# Substitutions in an antibody Fv against a 2Fe-2S ferredoxin-type protein

The starting design was an antibody Fv modelled against a 2Fe-2S ferredoxin-type domain-containing protein from Burkholderiales.

Target: MSGTFTVRLQRPGADPLQFEAPADLPVLLAAERAGLTMESSCRNGTCRSCICFMDAGSVAYRIAWPGLSLDEKREGWILPCVAYATADLQLSLPL

Starting design: VH: EVQLVQSGAEVKKPGSSVKVSCKASGYTFLFYSISWVRQAPGQGLEWMGEIIPYAGIPYYAQKFQGRVTITADESTSTAYMELSSLRSEDTAVYYCARSTPFARRMLYWGQGTLVTVSS VL: NFMLTQPHSVSESPGKTVTISCTRSSGSVEDYPVQWYQQRPGSAPTTVIYRGTYRRSGVPDRFSGSIDSSSNSASLTISGLKTEDEADYYCQSGDFDLNIAVFGGGTKLTVL

Co-folded model of the target and the binder:
């Protein structure tokens, strides 16, 4: 139950995608294991190329300083390359 | 600072169209949607639709489908809402709001544009 | 589509606490988080609560949002009521499956 979460991903002009994210794997890597492609570059939370909105759910970070301001985090911005799901997620890509 | 500045008040005749602009500043225009919300005198807020500027994809409330056109111009960071076949019940204040795509959370609002439809 | 139902009006004395409810007719308030907007007469709405419980920057901490999953509702609670809190309050939610946003009917708060 607490080991794997369902992630839904909305994209402009495309059908939603869905995949499973283990609690111990960054969301981006879970998407790639499921055969999905998401934008990324640095994969360490600094370049923000993987950035998306979390519309529902929650994540945790295991690095001290993900490349998000406090205001961005509160608005729901996440970095899937370093974010770990702590609940089922609804995500949206703005671009 | 995030700002949304709308075009000025308009007086229109029934059967005509109105196009309201919403100029955005203080943020990366392509990362957010612009929603349009109206409020008739003494009434509540009513969502009309949104535009996702990056993809140029609008979404409309069913009530306005076929009469509303929402567009965005990235080069000027401006969204537009055009409402056609105006009736007296379209008299309202029209607001734009910066919203998150899909979840449609509106954290910043324009000042509002009064559109009066009368003969 | 879905509806968000609010009481038409609420009133309470200065210094007291008021709670405004917002019940969603279908789909979970946990899956589609609720926003709260304040609107004073003649003014544009301003956002006070977003994502169910987060207070907008600059909003006093006496404003709080909460969720009750068993009743499928969100609530706005204003403690230590002040006369400047007299306004209309709207709840709102987006629905990314229906591609819409819906406002509640609004609640007129009177501070007596």
């Amino acid at each position: 139950m607490s080991g794997t979460f369902t992630v839904r991903l909305q994209r402009p002009g495309a059908d939603p995608l869905q995949f499973e994210a283990p609690a111990d794997l960054p969301v981006l890597l879970a998407a790639e294991r499921a055969g999905l492609t998401m934008e990324s570059s640095c994969r360490n939370g600094t370049c923000r190329s993987c950035i998306c909105f979390m519309d529902a759910g929650s994540v945790a970070y295991r690095i001290a300083w993900p490349g998000l301001s406090l205001d961005e985090k509160r608005e729901g911005w996440i970095l899937p390359c370093v974010a770990y799901a702590t609940a089922d997620l609804q995500l949206s890509l703005p671009l | 600072e995030v700002q949304l500045v709308q075009s000025g008040a308009e007086v229109k005749k029934p059967g005509s169209s109105v196009k309201v602009s919403c100029k955005a500043s203080g943020y990366t225009f392509l990362f957010y949607s612009i929603s349009w919300v109206r409020q008739a005198p003494g009434q509540g807020l009513e969502w009309m639709g949104e535009i996702i500027p990056y993809a140029g994809i609008p979404y409309y409330a069913q009530k306005f489908q076929g009469r509303v056109t929402i567009t965005a111009d990235e080069s000027t960071s401006t969204a537009y809402m055009e409402l056609s076949s105006l009736r007296s019940e379209d008299t309202a204040v029209y607001y734009c709001a910066r919203s998150t795509p899909f979840a449609r959370r509106m954290l910043y609002w324009g000042q509002g544009t009064l559109v009066t439809v009368s003969s | 589509n879905f509806m968000l139902t609010q009481p038409h009006s609420v009133s309470e004395s200065p210094g007291k606490t008021v709670t405004i409810s917002c019940t969603r007719s279908s789909g979970s308030v946990e899956d589609y988080p609720v926003q709260w907007y304040q609107q004073r007469p003649g003014s544009a709405p301003t956002t006070v609560i977003y994502r169910g419980t987060y207070r907008r920057s600059g909003v006093p901490d006496r404003f709080s949002g909460s969720i009750d999953s068993s009743s499928n509702s969100a609530s706005l609670t204003i403690s230590g009521l002040k006369t400047e809190d007299e306004a209309d309050y709207y709840c709102q939610s987006g629905d990314f499956d229906l591609n819409i946003a819906v406002f509640g009917g609004g609640t007129k708060l009177t501070v007596l």

Binder residues are marked HC (heavy chain) or LC (light chain), and unmarked residues belong to the target. Numbering is sequential along each chain. All structures and outcomes here were predicted by computation, and none was verified by experiment.

At the start, HC F102 lay against Q10, R11, P12 and S92. LC F96 touched Q10, D55 and Q90, while LC D97 formed a salt bridge with R8. HC Y32 hydrogen-bonded to E75 and W77, HC R98 paired with E75, and HC F31 and HC Y54 both met L95.

## Design 1

The thing to know about F to I at HC position 102 with F to W at LC position 96 is that the pair greatly weakened the predicted interaction. HC F102 had covered Q10 through P12 and S92, and LC F96 had shared Q10 with it. No reliable pose emerged, so a poor fit of the branched isoleucine or the larger tryptophan could only be inferred.

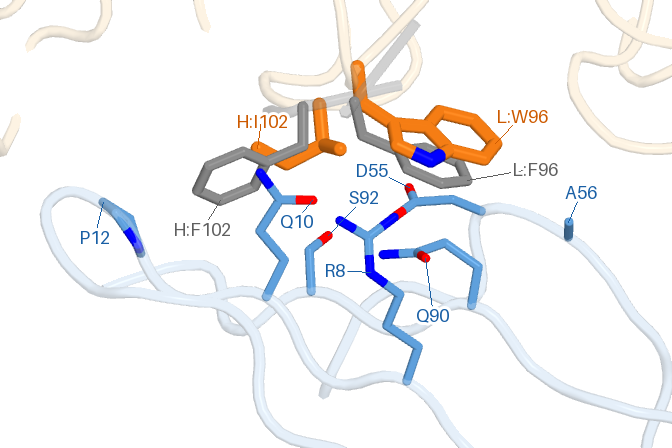
F to I at HC 102 and F to W at LC 96 near Q10, P12 and S92, with old side chains gray, new ones orange and target residues blue. Only one of the repeated predictions is pictured each time, with dashes for its possible hydrogen bonds; only those that persist from model to model count as bonds in the text.

## Design 2

R to E at LC position 51 with F to Y at LC position 96: likely a far poorer binder than the parent sequence. LC R51 had bonded to the R74 backbone and rested against E75. Glutamate there may have repelled E75, but the complex could not be placed with confidence, and the tyrosine may also have contributed.

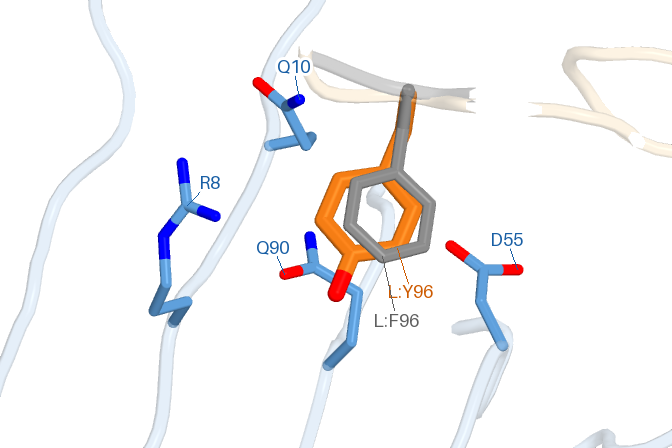
F to Y at LC 96 near R8, Q10, D55 and Q90, with the variant laid onto the earlier pose.

## Design 3

The predicted binding call for F to R at HC position 102 with D to N at LC position 97 was a large loss. A charged side chain replaced the ring against P12, and a neutral amide replaced the acid paired with R8. Either could have been costly, and there was no dependable pose to examine.

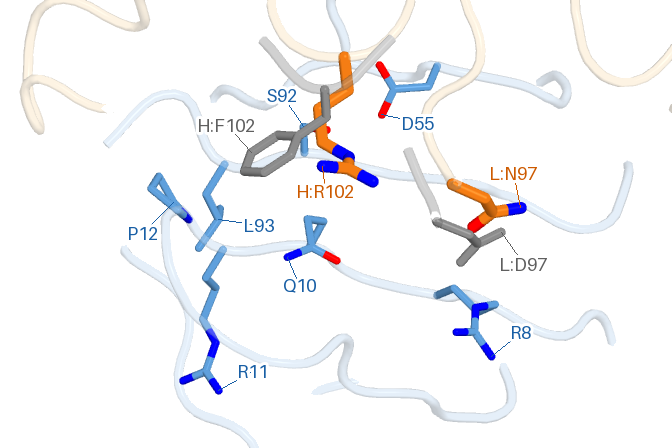
F to R at HC 102 and D to N at LC 97 near R8, Q10, R11 and P12.

## Design 4

The binder bearing P to E at HC position 101 and A to N at HC position 103 was predicted to stick far worse than the parent sequence. HC P101 had grazed F53, D55 and S92, and HC A103 had rested on D55. The new arrangement was uncertain. Losing proline may have loosened the loop, or the added acid may have repelled D55.

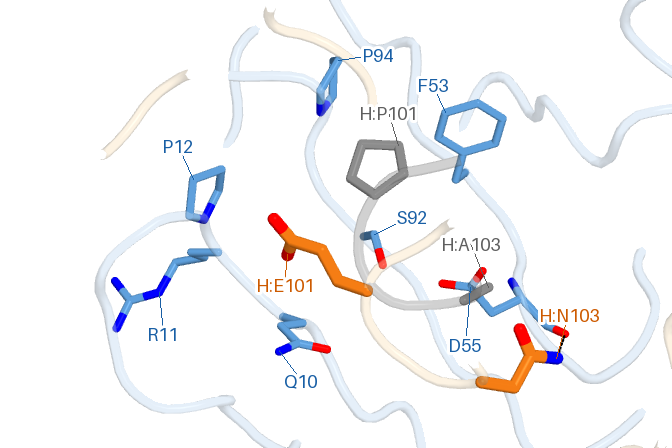
P to E at HC 101 and A to N at HC 103 near F53, D55 and S92.

## Design 5

The thing to know about F to M at HC position 31 with Y to G at HC position 54 is that the pair strengthened the predicted interaction. HC M31 kept the contact with W77 but left L95, which HC G54 now only brushed. HC P101 gained packing against W77. Removing two rings around L95 may have let the binder settle better, though neither substitution was tested alone. Both entered the parent sequence.

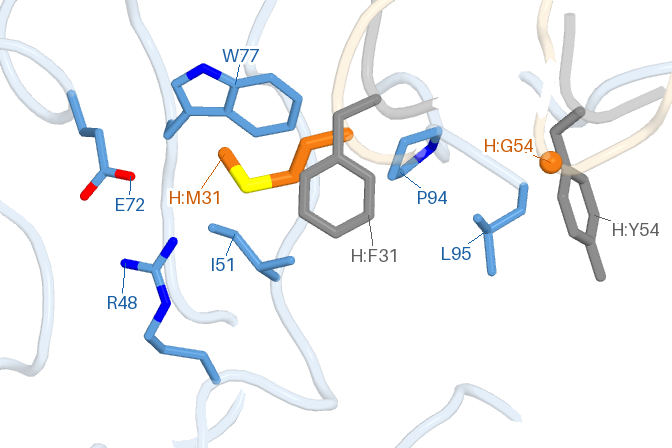
F to M at HC 31 and Y to G at HC 54 near W77, P94 and L95.

## Design 6

T to P at HC position 100 with L to N at HC position 107: likely on par with the parent sequence. HC P100 touched F53 and E75 as threonine had, and HC N107 replaced packing on E75 with a hydrogen bond. HC R105 lost its bonds to the M54 and D55 backbones, and LC Y50 left R74. Gains and losses may have cancelled, and neither substitution was kept from this design.

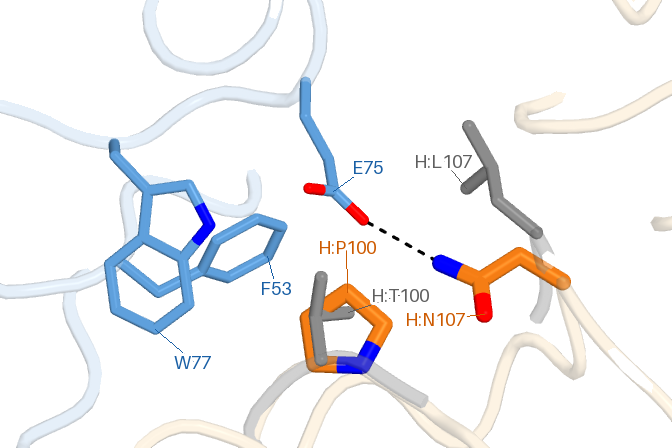
T to P at HC 100 and L to N at HC 107 near F53, E75 and W77.

## Design 7

The predicted binding call for R to V at HC position 105 with D to N at LC position 31 was a loss. HC R105 had lain against F53 and bonded to the backbones of M54, D55 and E75. Valine, short and nonpolar, made no lasting contact. LC position 31 stayed marginal, near A56, so losing the arginine seemed the likelier cause.

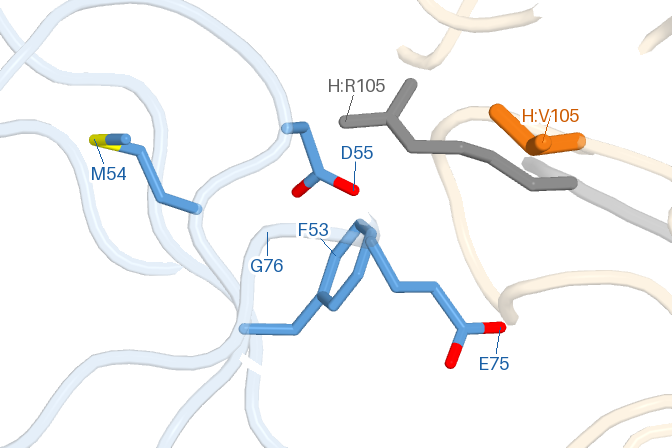
R to V at HC 105 near F53, M54, D55 and E75.

## Design 8

The binder bearing R to Y at HC position 105 and Y to F at LC position 54 was expected to stick worse than the parent sequence. HC Y105 retained packing on F53 but none of arginine's hydrogen bonds, while LC F54 still met R74. Elsewhere, LC F96 lost its packing against Q10. A neutral ring was apparently a poor replacement for a positive side chain near the acidic D55 and E75.

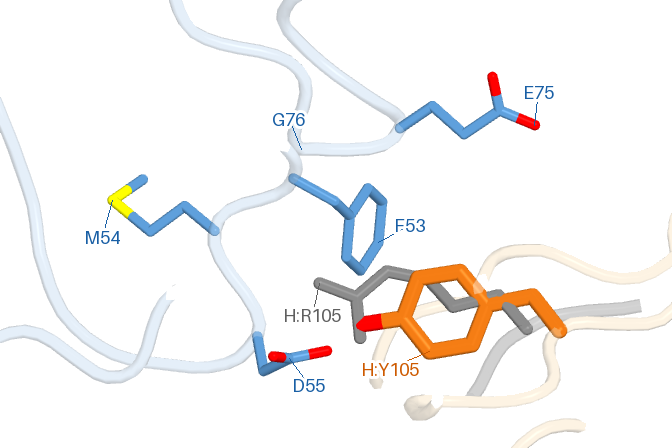
R to Y at HC 105 near F53, M54, D55 and E75.

## Design 9

The thing to know about G to Y at HC position 54 with T to Q at HC position 100 is that the pair sharply weakened the modelled interaction. The restored tyrosine met L95 again, and HC Q100 added a bond to the E75 backbone. However, HC P101 came away from W77 and P94. The larger side chains may have made their own contacts at the expense of the overall fit.

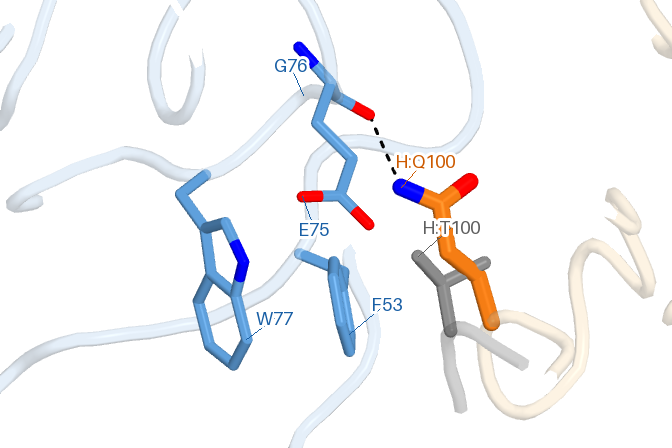
T to Q at HC 100 near F53, E75 and W77.

## Design 10

T to N at HC position 28 with D to N at LC position 31: likely as good a binder as the parent sequence, which stayed unchanged. HC position 28 had no stable contact either way, and LC N31 only skimmed A56. HC P101 lost its W77 contact without evident cost. This tolerance of LC N31 supported attributing the loss in design 7 to HC V105.

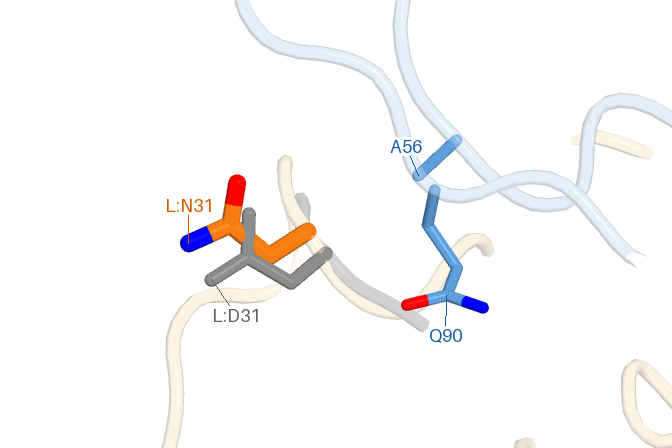
D to N at LC 31 near A56 and Q90.

## Design 11

The predicted binding call for T to P at HC position 100 with R to K at LC position 51 was a gain. LC R51 had bonded to the K73 and R74 backbones, whereas lysine bonded to that of D55. HC P100 kept F53 but left E75. HC A55 gained L95 and HC P101 gained S92, while HC R105 lost its F53 packing and its bonds to the M54 and D55 backbones.

The binder seemed to have shifted. Proline had brought no net gain in design 6, which hinted at the lysine or the combination. Both substitutions were carried forward.

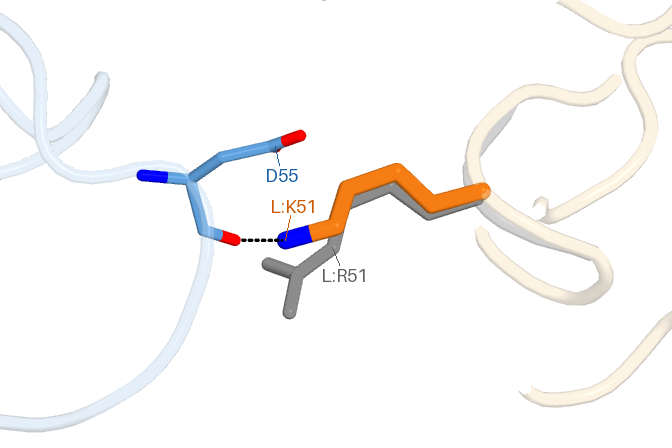
R to K at LC 51 near D55, with the old binder laid onto the new pose.

## Design 12

The binder bearing Y to I at HC position 32 and F to H at LC position 96 was predicted to stick far worse than the parent sequence. HC Y32 had supplied packing and hydrogen bonds to both E75 and W77. Isoleucine, lacking ring and hydroxyl, held neither, and HC M31 also left W77. LC H96 still reached Q10 and Q90, so the missing tyrosine probably mattered more.

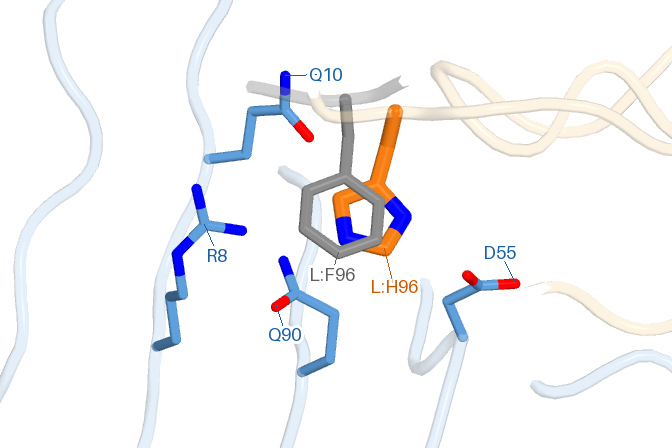
F to H at LC 96 near R8, Q10, D55 and Q90.

## Design 13

The thing to know about A to V at HC position 55 with F to D at LC position 96 is that the pair weakened the predicted interaction. HC V55 met P12 and L95 as alanine had. LC D96 gained a salt bridge with R8 and a backbone hydrogen bond to Q10, but lost Q90. The polar contacts may not have repaid the loss of the ring, although crowding by valine was also possible.

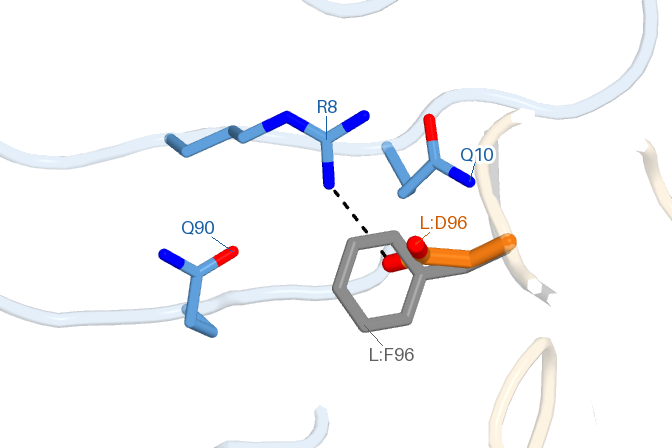
F to D at LC 96 near R8, Q10 and Q90.

## Design 14

L to Y at HC position 30 with L to N at HC position 107: likely a better binder than the parent sequence. Where leucine had hardly reached P94, HC Y30 lay against both P94 and L95, a nonpolar surface suited to a ring. HC N107 added a hydrogen bond to E75, and HC M31 gained I51, although HC R98 lost its salt bridge with E75. Either substitution could have helped, and both were kept.

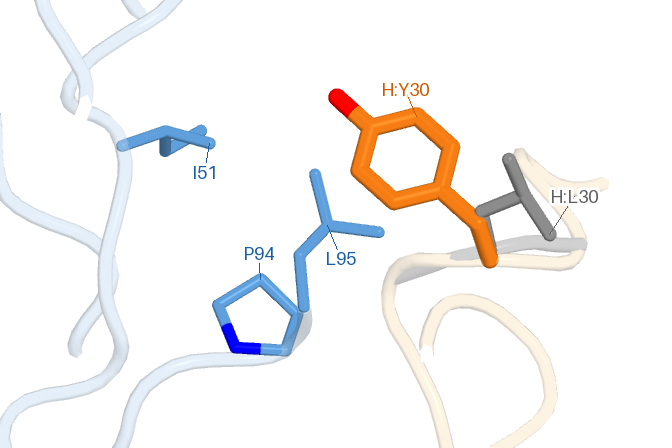
L to Y at HC 30 near I51, P94 and L95.

## Design 15

The predicted binding call for A to Y at HC position 55 with F to V at HC position 102 was a large loss. HC A55 had fitted against P12 and L95, and HC F102 had also covered P12. Tyrosine may have been too large and valine too small, but no trustworthy pose was available to check this.

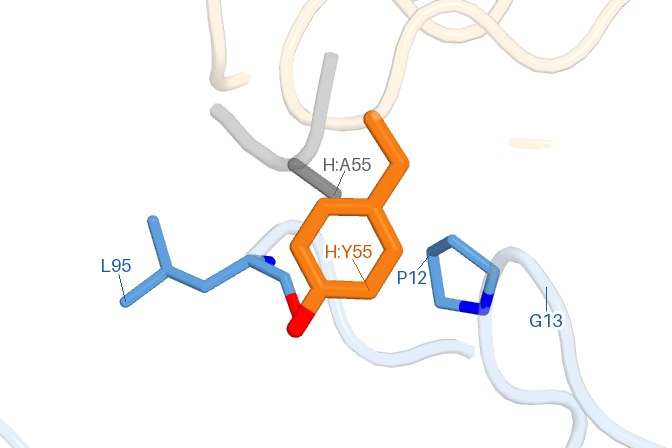
A to Y at HC 55 near P12, G13 and L95.

## Design 16

The binder bearing G to L at HC position 54 and P to R at HC position 100 was expected to stick far worse than the parent sequence. HC G54 had sat at the edge of P94 and L95, and HC P100 against F53. The new contacts were unresolved, but enlarging both positions had also fared badly in design 9, suggesting limited room at one or both.

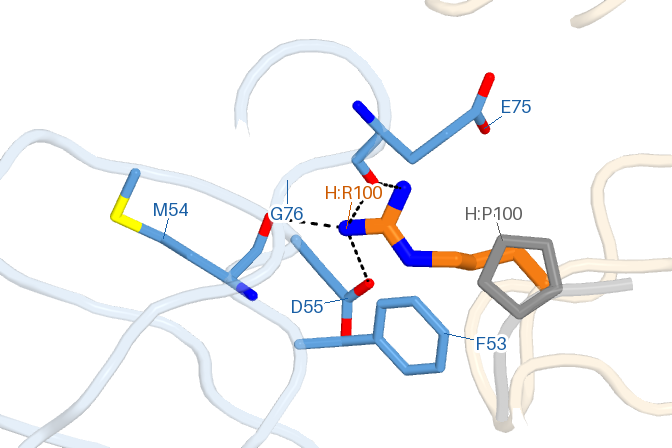
P to R at HC 100 near F53, D55 and E75.

## The resulting binder

Design 14 was the best overall and was predicted to bind far better than the start. It carried HC Y30, HC M31, HC G54, HC P100, HC N107 and LC K51.

Final sequence: VH: EVQLVQSGAEVKKPGSSVKVSCKASGYTFYMYSISWVRQAPGQGLEWMGEIIPGAGIPYYAQKFQGRVTITADESTSTAYMELSSLRSEDTAVYYCARSPPFARRMNYWGQGTLVTVSS VL: NFMLTQPHSVSESPGKTVTISCTRSSGSVEDYPVQWYQQRPGSAPTTVIYKGTYRRSGVPDRFSGSIDSSSNSASLTISGLKTEDEADYYCQSGDFDLNIAVFGGGTKLTVL

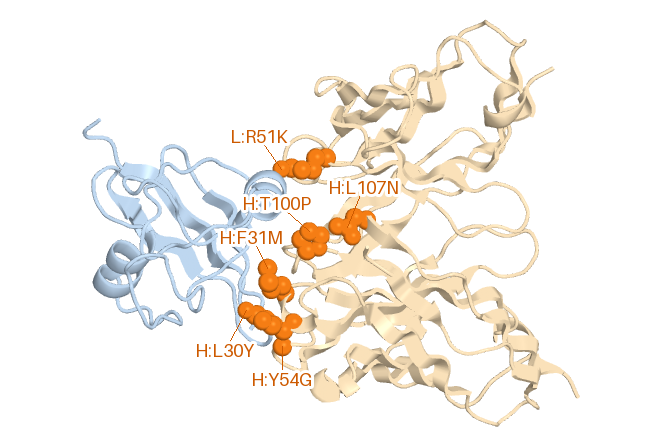
The final complex, with the target pale blue, the binder pale orange and side chains that differ from the start as orange spheres.

## What this target wants

The predictions favored three aromatic anchors: HC F102 on Q10 through P12 and S92, LC F96 on R8, Q10 and Q90, and HC Y32 on E75 and W77. Every design that replaced one fared worse, though always alongside a second substitution.

Around them, the favored polar partners were HC R105 and LC K51 at D55, LC D97 at R8, and HC N107 at E75. The nonpolar surface formed by I51, F53, W77, P94 and L95 was best matched by a ring at HC 30, a flexible methionine at HC 31, small residues at HC 54 and HC 55, and compact prolines at HC 100 and HC 101.

The predictions argued against replacing the anchors, removing the charge at HC 105, or adding bulk at both HC 54 and HC 100. Less certainly, they disfavored acids at LC 51 and HC 101, close to the target's own E75 and D55.